# Shaping a nanobody against an anthranilate synthase subunit

The starting design is a 120-residue nanobody that rests all three of its CDR loops against aminodeoxychorismate/anthranilate synthase component II from Schleiferiaceae. Every structure and outcome here is a computer prediction, and no binding has been measured. Residues are numbered sequentially along each chain, without an antibody numbering scheme.

Target: MKLLLLDNYDSFTYNLWNYLKMCDVDVEVAYNDQVVVDKIGQYSGIVLSPGPGIPSEAGALMDVISKWAGKRPILGICLGHQAIAEAFGGHLRKLPMPYHGVAHKITFKNIPIFQEIEMPTEVGLYHSWAIESVPSIVEVVAENSENIPMAIYSEHLHLTGLQFHPESIMTTYGLKMIQNWINSL

Starting nanobody: EVQLAESGGGLVEPGGSLRLSCAASGRTISDVNMGWGRQAPGKQRELVATIIRGVIIYYVDSVKGRFTISRDNAKNTVYLQMNSLKPEDTAVYYCNAEEVLRLGLTEESWGQGTQVTVSS

Predicted complex (target, then binder):
């Protein structure tokens, strides 16, 4: 099993990469402006890293989703989660007060990435944008106490998005979530 | 608001083929999520195929490999090519458009339907 980690120039990429490697998978890293989109079919799955800014400005991020959603499993983290929503016609909104390294509790639906995880669970938040709306084929499956979407899921398309950072030390079961996603491949 | 008009239904023998068309107006089909649903007698409507933003395609398992959804942006039209038809495909087929709006809202439109009957 070989995964692509699409790096959106994120300061946490090493931590995310390390969590993936701890799950005994082969991982290749490519920057969003250096990846060869047509060759991504060689990977068993795609992880979309966090990153600065908005999805439309993140190199090939939107092109990767448009070409490979429904054809390869995708896990999107923070910016990557937001990019999935926008690729499917959803909308983002800017939060009135951004989250700068805070822990929040979330509740969630029973989907593979959350298996054997106590609810509520603490997660690390580092974002200024949140999903406002998504189409029906993609489901909001987790929220914080302010009803801000924290995860999206489509079983049919093998899509999972997390607004929070599983690689953050504030995310108590982050490694378990990554292992769960890999086991669902 | 989008308006949808389906055509191409009919009676066909098992193993046969039909091509359904859905002409859209009021919105450009590449700006919304388009799809096909079907409703057999006495059953709930089920999703059959979806083309999301003109690019991302999903099929329900019972039609994978037999049905193909496609679009022609110049005609603002979505198609469903149905091959290797089976009696269990007998249903009224409905075209669907879904627009994702602001403030957590979605807007969904369905056509009037076209009958597909598969029998010997």
């Amino acid at each position: 099993m070989k995964l692509l980690l699409l790096d959106n120039y994120d300061s946490f990429t090493y931590n995310l990469w390390n969590y993936l490697k701890m799950c005994d998978v082969d991982v290749e890293v490519a920057y969003n402006d250096q990846v060869v989109v047509d060759k991504i079919g060689q990977y068993s799955g795609i992880v979309l890293s966090p990153g600065p800014g908005i999805p439309s400005e993140a190199g090939a991020l939107m092109d990767v989703i448009s070409k490979w959603a429904g054809k390869r499993p995708i896990l999107g983290i923070c910016l990557g989660h937001q990019a999935i929503a926008e690729a499917f016609g959803g909308h983002l909104r800017k939060l009135p007060m951004p989250y700068h390294g805070v822990a929040h509790k979330i509740t969630f639906k029973n989907i593979p990435i959350f298996q054997e995880i106590e609810m509520p669970t603490e997660v690390g938040l580092y974002h200024s944008w949140a999903i406002e709306s998504v189409p029906s084929i993609v489901e909001v499956v987790a929220e914080n106490s302010e009803n801000i979407p924290m995860a999206i899921y489509s079983e049919h398309l093998h899509l999972t998005g997390l607004q929070f950072h599983p690689e953050s030390i504030m995310t108590t079961y982050g490694l378990k979530m990554i292992q769960n996603w890999i086991n669902s491949l | 608001e989008v308006q949808l008009a389906e055509s191409g239904g009919g009676l066909v023998e098992p193993g046969g083929s039909l091509r359904l068309s859905c002409a859209a107006s009021g919105r450009t089909i590449s700006d919304v999520n388009m799809g096909w649903g079907r409703q057999a007698p006495g059953k709930q409507r089920e999703l059959v195929a979806t083309i999301i933003r003109g690019v991302i395609i999903y099929y329900v398992d019972s039609v994978k490999g037999r049905f193909t959804i496609s679009r022609d942006n110049a005609k603002n039209t979505v198609y469903l090519q149905m091959n290797s038809l089976k009696p269990e495909d007998t249903a009224v087929y409905y075209c669907n458009a879904e627009e994702v709006l602001r403030l957590g809202l979605t807007e969904e439109s369905w056509g009037q339907g076209t009958q597909v009957t598969v029998s010997s």

CDR2 covers a largely nonpolar patch. Its I52, R53 and I56 surround the target's F88, V55 leans on target S66, and Y58 lies against target I137, H156 and L157, with a hydrogen bond to H156. From CDR1, N33 bonds to the backbone of F88.

CDR3 makes more polar contacts. Its E98 hydrogen-bonds to target S136, V100 sits between the target loops carrying G89 and P135, and R102 forms a salt bridge with target E132. The backbone at binder positions 100, 101 and 103 bonds to target H91, S133 and E132, respectively.

Each new design is built on the best design so far and compared with it. Changes always refer to the nanobody.

## The patches around E132 and F88

The first design, R53I/R102K/G104H, ranks far worse. The nanobody has no reliable placement, so only the original contacts can guide us. R53 in CDR2 lies against target F88 and G89, while G104 in CDR3 just grazes E132 and S133. R102 rests on target H91, pairs with E132 and bonds to the backbone of L92. Lysine keeps the charge but lacks arginine's broad, flat guanidinium group, so it may not serve all these partners at once. The other changes could also be responsible.

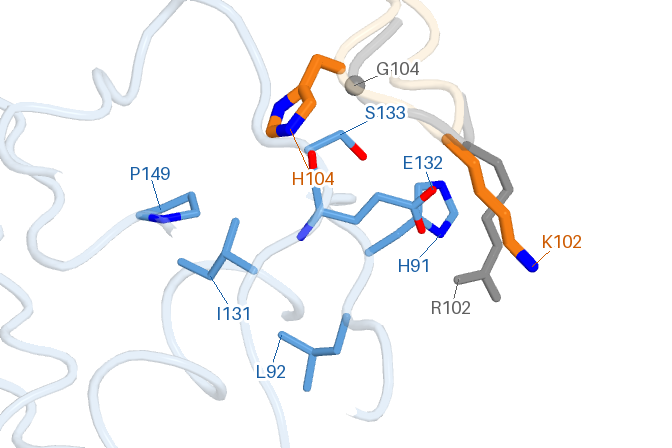
R102K and G104H are shown near target H91, L92, E132 and S133, with old side chains in gray, new ones in orange and target residues in blue. Only one of the repeated predictions is pictured each time, with dashes for its possible hydrogen bonds; the text follows the consensus of the predictions, so the two can differ.

I52K/Y58F/E98I also has a strongly negative predicted effect and leaves the binding pose uncertain. Lysine brings a charge to where I52 touches the target's nonpolar F88 and I137. Phenylalanine lacks the hydroxyl that Y58 can offer target H156, and isoleucine cannot reproduce the side-chain bonding of E98 to target S136. Each is a plausible cost, and this design cannot separate them.

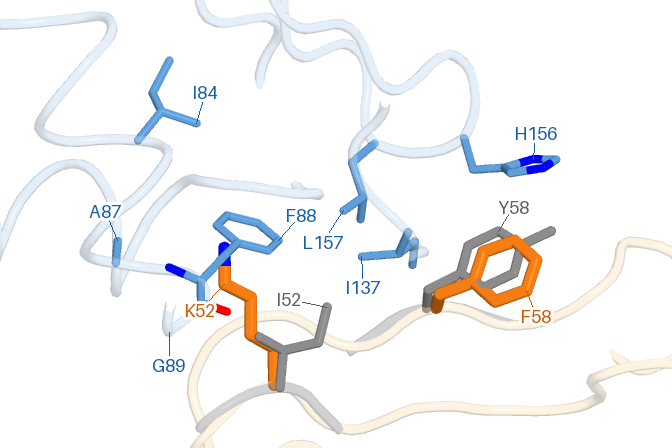
I52K and Y58F, laid onto the earlier design's pose, appear with target F88, I137, H156 and L157.

With N33D/R53L/V100I/R102K, the design ranks far worse, again without a dependable pose. Aspartate, unlike N33, cannot ordinarily donate a side-chain hydrogen bond to the target backbone at F88. Leucine shortens the side chain lying along F88 and G89, and isoleucine adds bulk where V100 already fits among target G89, G90 and S133 to P135. R102K recurs, which makes it a suspect, though it is never tested alone.

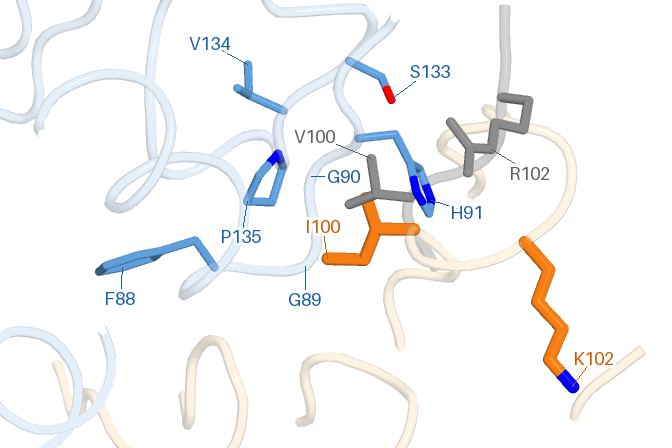
V100I and R102K are overlaid on the earlier pose, with target G89, G90, H91 and S133 to P135.

## The surface around H156 and L157

Y58V/L101Y/G104L/L105M is predicted to impair binding. Valine at 58 still touches target I137 and L157 but loses H156, which bonds instead to the backbone of binder Y59. Binder I56 also slips away from target A69. In CDR3, Y101 keeps the backbone bond to target S133, L104 comes to rest on E132, and M105 gives up leucine's faint contact with S133. Losing the tyrosine's reach is a reasonable explanation, although the other changes may contribute.

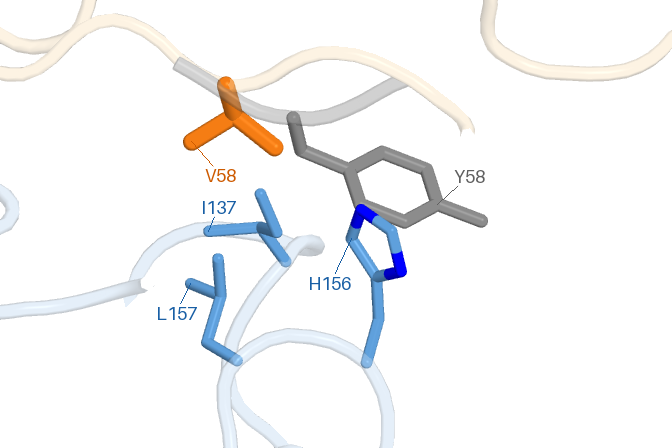
Y58V is shown beside target I137, H156 and L157.

The next design, I56Y/Y58T/R102F, ranks far worse, and no trustworthy complex emerges. Tyrosine may be too large for the space I56 occupies among target S66, A69 and F88. Threonine is much shorter than Y58, and phenylalanine cannot replace the salt bridge from R102 to target E132. Both loops are disturbed, so no single cause stands out.

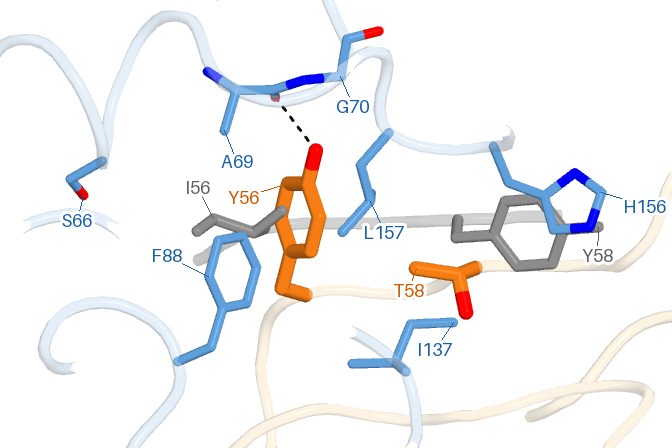
I56Y and Y58T appear among target S66, A69, F88, I137, H156 and L157.

## CDR3 at S136 and CDR2 at S66

E98M alone is predicted to be very harmful, enough to leave the pose unresolved. The original glutamate lies against target P135 and S136 and hydrogen-bonds to both the backbone and the side chain of S136. Methionine has a similar length but no carboxylate, which suggests that this spot needs polar bonding as well as filled space. That reading also fits the earlier design containing E98I.

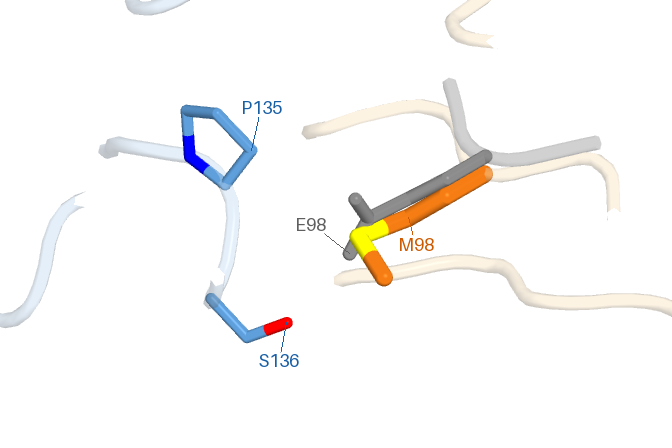
E98M is drawn next to target P135 and S136.

G54E/V55S/L101R/E107L ranks better and becomes the best design so far. Where V55 simply leans on target S66, serine forms a hydrogen bond to its backbone, a job that suits a small hydroxyl side chain. R101 keeps the backbone bond to target S133, while positions 54 and 107 make no lasting target contact before or after. The new bond may help, but the gain belongs to the four changes together, and all four are carried forward.

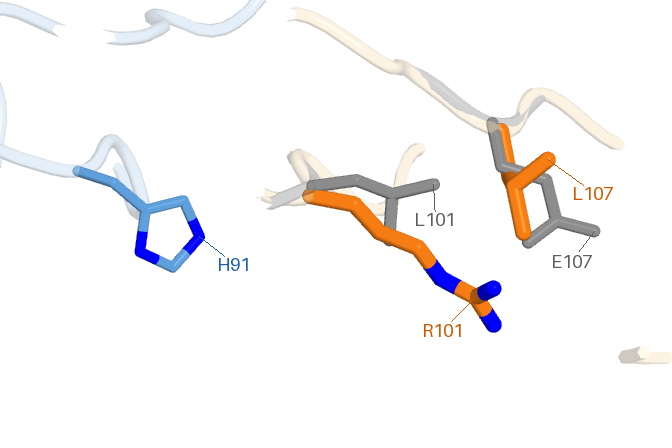
L101R and E107L are shown with target H91.

## The CDR3 tip at E132

For I52W/Y58P/R102I/L103I, the predicted effect is strongly negative, with no credible placement of the nanobody. Tryptophan could crowd target F88 where I52 fits. Proline removes the ring that meets target H156 and constrains the binder's backbone. Isoleucine at 102 cannot pair with target E132, and at 103 its branching might disturb the backbone bond to that same residue. Any of these could matter.

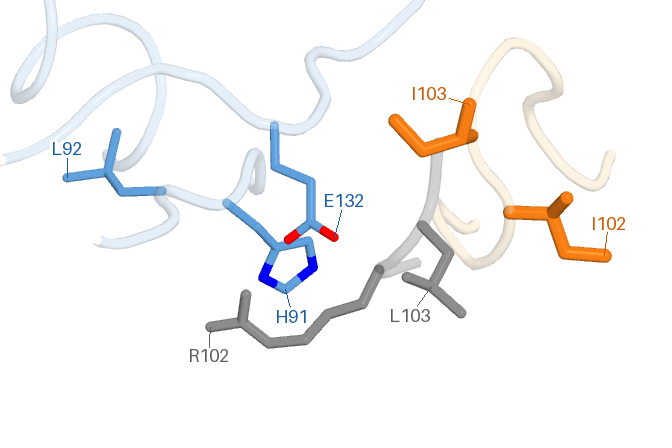
R102I and L103I, placed on the earlier design's pose, are seen with target H91, L92 and E132.

L103G is predicted to be harmless, ranking about level with the best design so far, and is not kept. Glycine preserves the backbone bond to target E132, although neighboring R102 no longer nestles against that residue. The leucine side chain appears to add little.

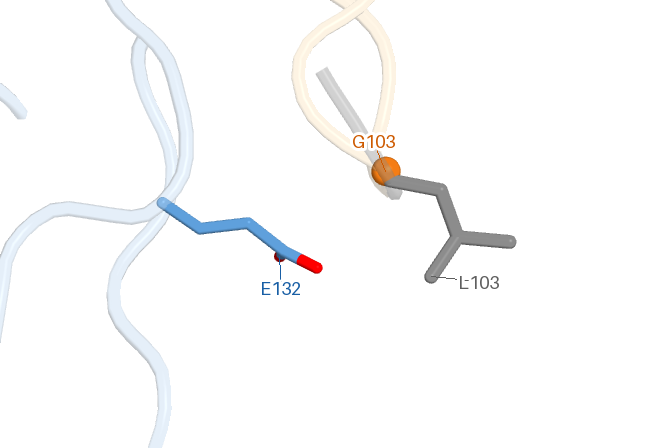
L103G is shown beside target E132.

R102N ranks worse. Asparagine makes a hydrogen bond to target H91, but the salt bridge with E132, the bond to the L92 backbone and the close fit against H91 and E132 all disappear. This single change isolates the value of the arginine, and suggests that a short, neutral side chain cannot stand in for a long, charged one here.

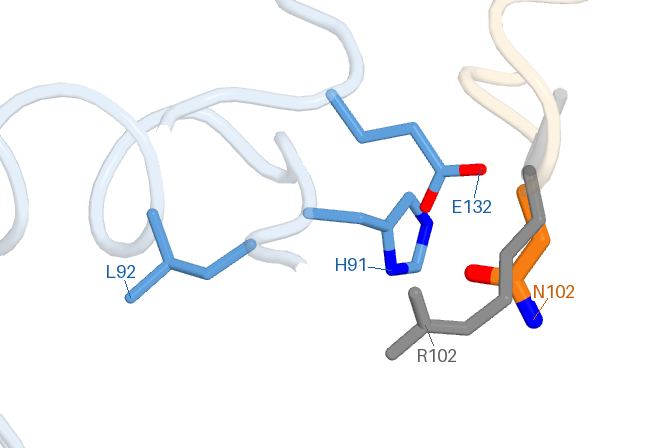
R102N appears with target H91, L92 and E132.

L103F leaves the ranking essentially unchanged and is not adopted either. The backbone bond to target E132 persists, and the ring gains no contact. Since glycine, leucine and phenylalanine perform alike, position 103 seems to work mainly through its main chain.

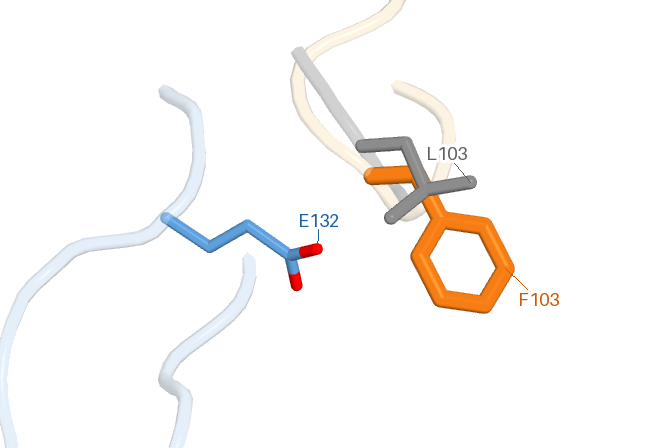
L103F is drawn next to target E132.

## The flanks of CDR2 and CDR3

The predicted effect of I52V is negative. Valine still touches target F88, so the contact partners alone do not explain the drop. It is one carbon smaller than isoleucine and may fill the space against the aromatic ring less completely. Even a conservative change can carry a cost on a nonpolar surface.

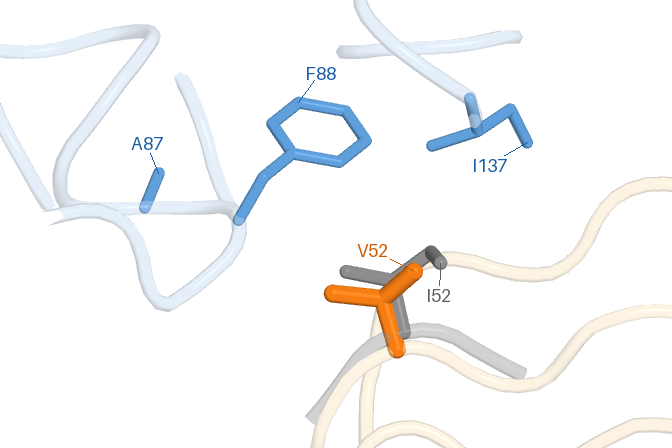
I52V is shown near target A87, F88 and I137.

I57D/R101Q/G104R ranks far worse. In CDR2, position 57 trades a glancing contact with target L157 for an equally faint one with K71. Q101 retains the backbone bond to target S133, and R104, like the glycine before it, only brushes E132 and S133. These small shifts do not account for so large a loss. An effect on loop shape is possible, but it remains a guess.

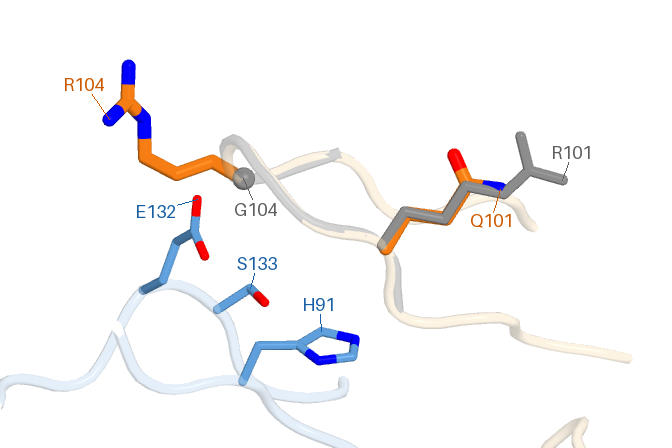
R101Q and G104R appear with target H91, E132 and S133.

T106N is predicted to improve binding, and this is now the best design so far. Threonine only skims target V134, whereas asparagine hydrogen-bonds to its backbone. The amide reaches slightly farther than threonine's hydroxyl, which probably makes the bond possible. The design gains even though binder L103 loses its backbone bond to target E132.

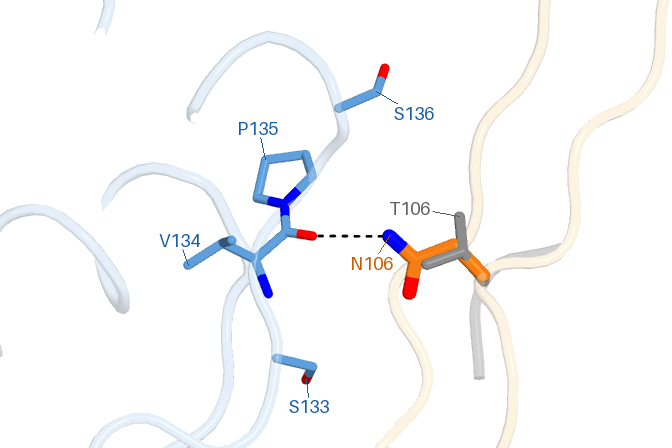
T106N is shown alongside target S133, V134, P135 and S136.

## CDR1 between F88 and P135

N33K/I52V/I57F is predicted to impair binding severely. Lysine at 33 exchanges the bond to the target's F88 backbone for one to S136. V52 stays on F88, and F57 remains at the fringe of target L157. Binder R53 leaves target G89 and bonds to the backbone of E86. I52V is already unfavorable alone, and a long, charged side chain at 33 may add to the cost, but the shares are unknown.

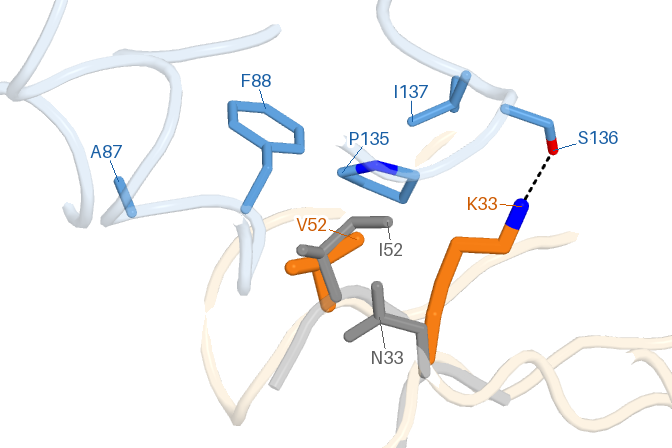
I52V and N33K are drawn with target F88, P135, S136 and I137.

T28S/N33V/L103G ranks better and is kept. Valine at 33 gives up the bond to target F88 and settles against P135, whose nonpolar ring suits a small hydrophobic neighbor. G103 restores the backbone bond to target E132, and position 28 has no stable target contact with either side chain. In CDR2, R53 moves off target G89 to bond with the backbones of E86 and A87, and the bond from S55 to target S66 is regained. Because L103G was neutral on an earlier design, N33V is a tempting explanation, but it is not tested alone.

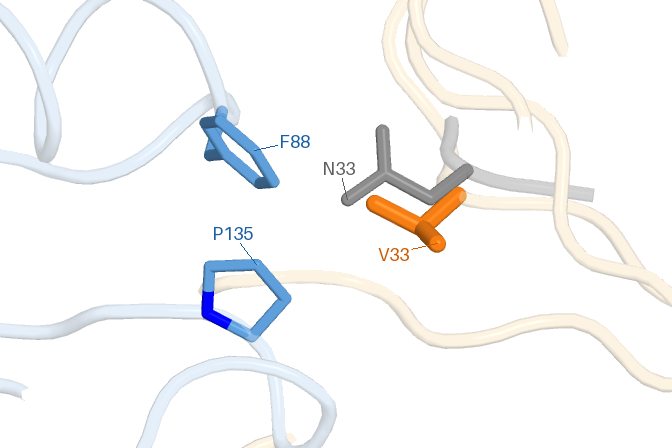
N33V is shown with target F88 and P135.

## The assembled complex

That last design is the best overall. It carries T28S/N33V/G54E/V55S/L101R/L103G/T106N/E107L, ranks far better than the start and has a confidently predicted interface.

Final nanobody: EVQLAESGGGLVEPGGSLRLSCAASGRSISDVVMGWGRQAPGKQRELVATIIRESIIYYVDSVKGRFTISRDNAKNTVYLQMNSLKPEDTAVYYCNAEEVRRGGLNLESWGQGTQVTVSS

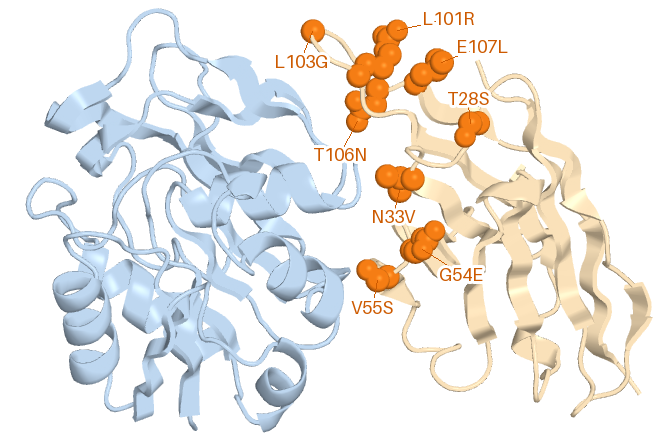
The whole final complex has the target in pale blue, the nanobody in pale orange and the side chains that differ from the start as orange spheres.

## What this target wants from a binder

The predictions favor a polar CDR3 beside a well-filled, largely nonpolar CDR2 patch. Single changes give the firmest evidence: glutamate at binder position 98 for target S136, arginine at 102 for E132, H91 and L92, isoleucine at 52 for F88, and asparagine at 106 for the V134 backbone.

Evidence from combined changes favors keeping binder Y58 against target H156, I56 near A69 and F88, and V100 between G89 and P135. It also supports a small hydrophobic residue at 33 beside target P135, serine at 55 near S66, and arginine at 53 for the backbone of E86 and A87. Positions 101 and 103 bond through their backbones, and 103 tolerates very different side chains.

The modelled results argue most clearly against a nonpolar replacement for E98, a short, neutral residue at 102 and a smaller side chain at 52. Replacing Y58 also looks risky, although it is only ever changed together with other positions.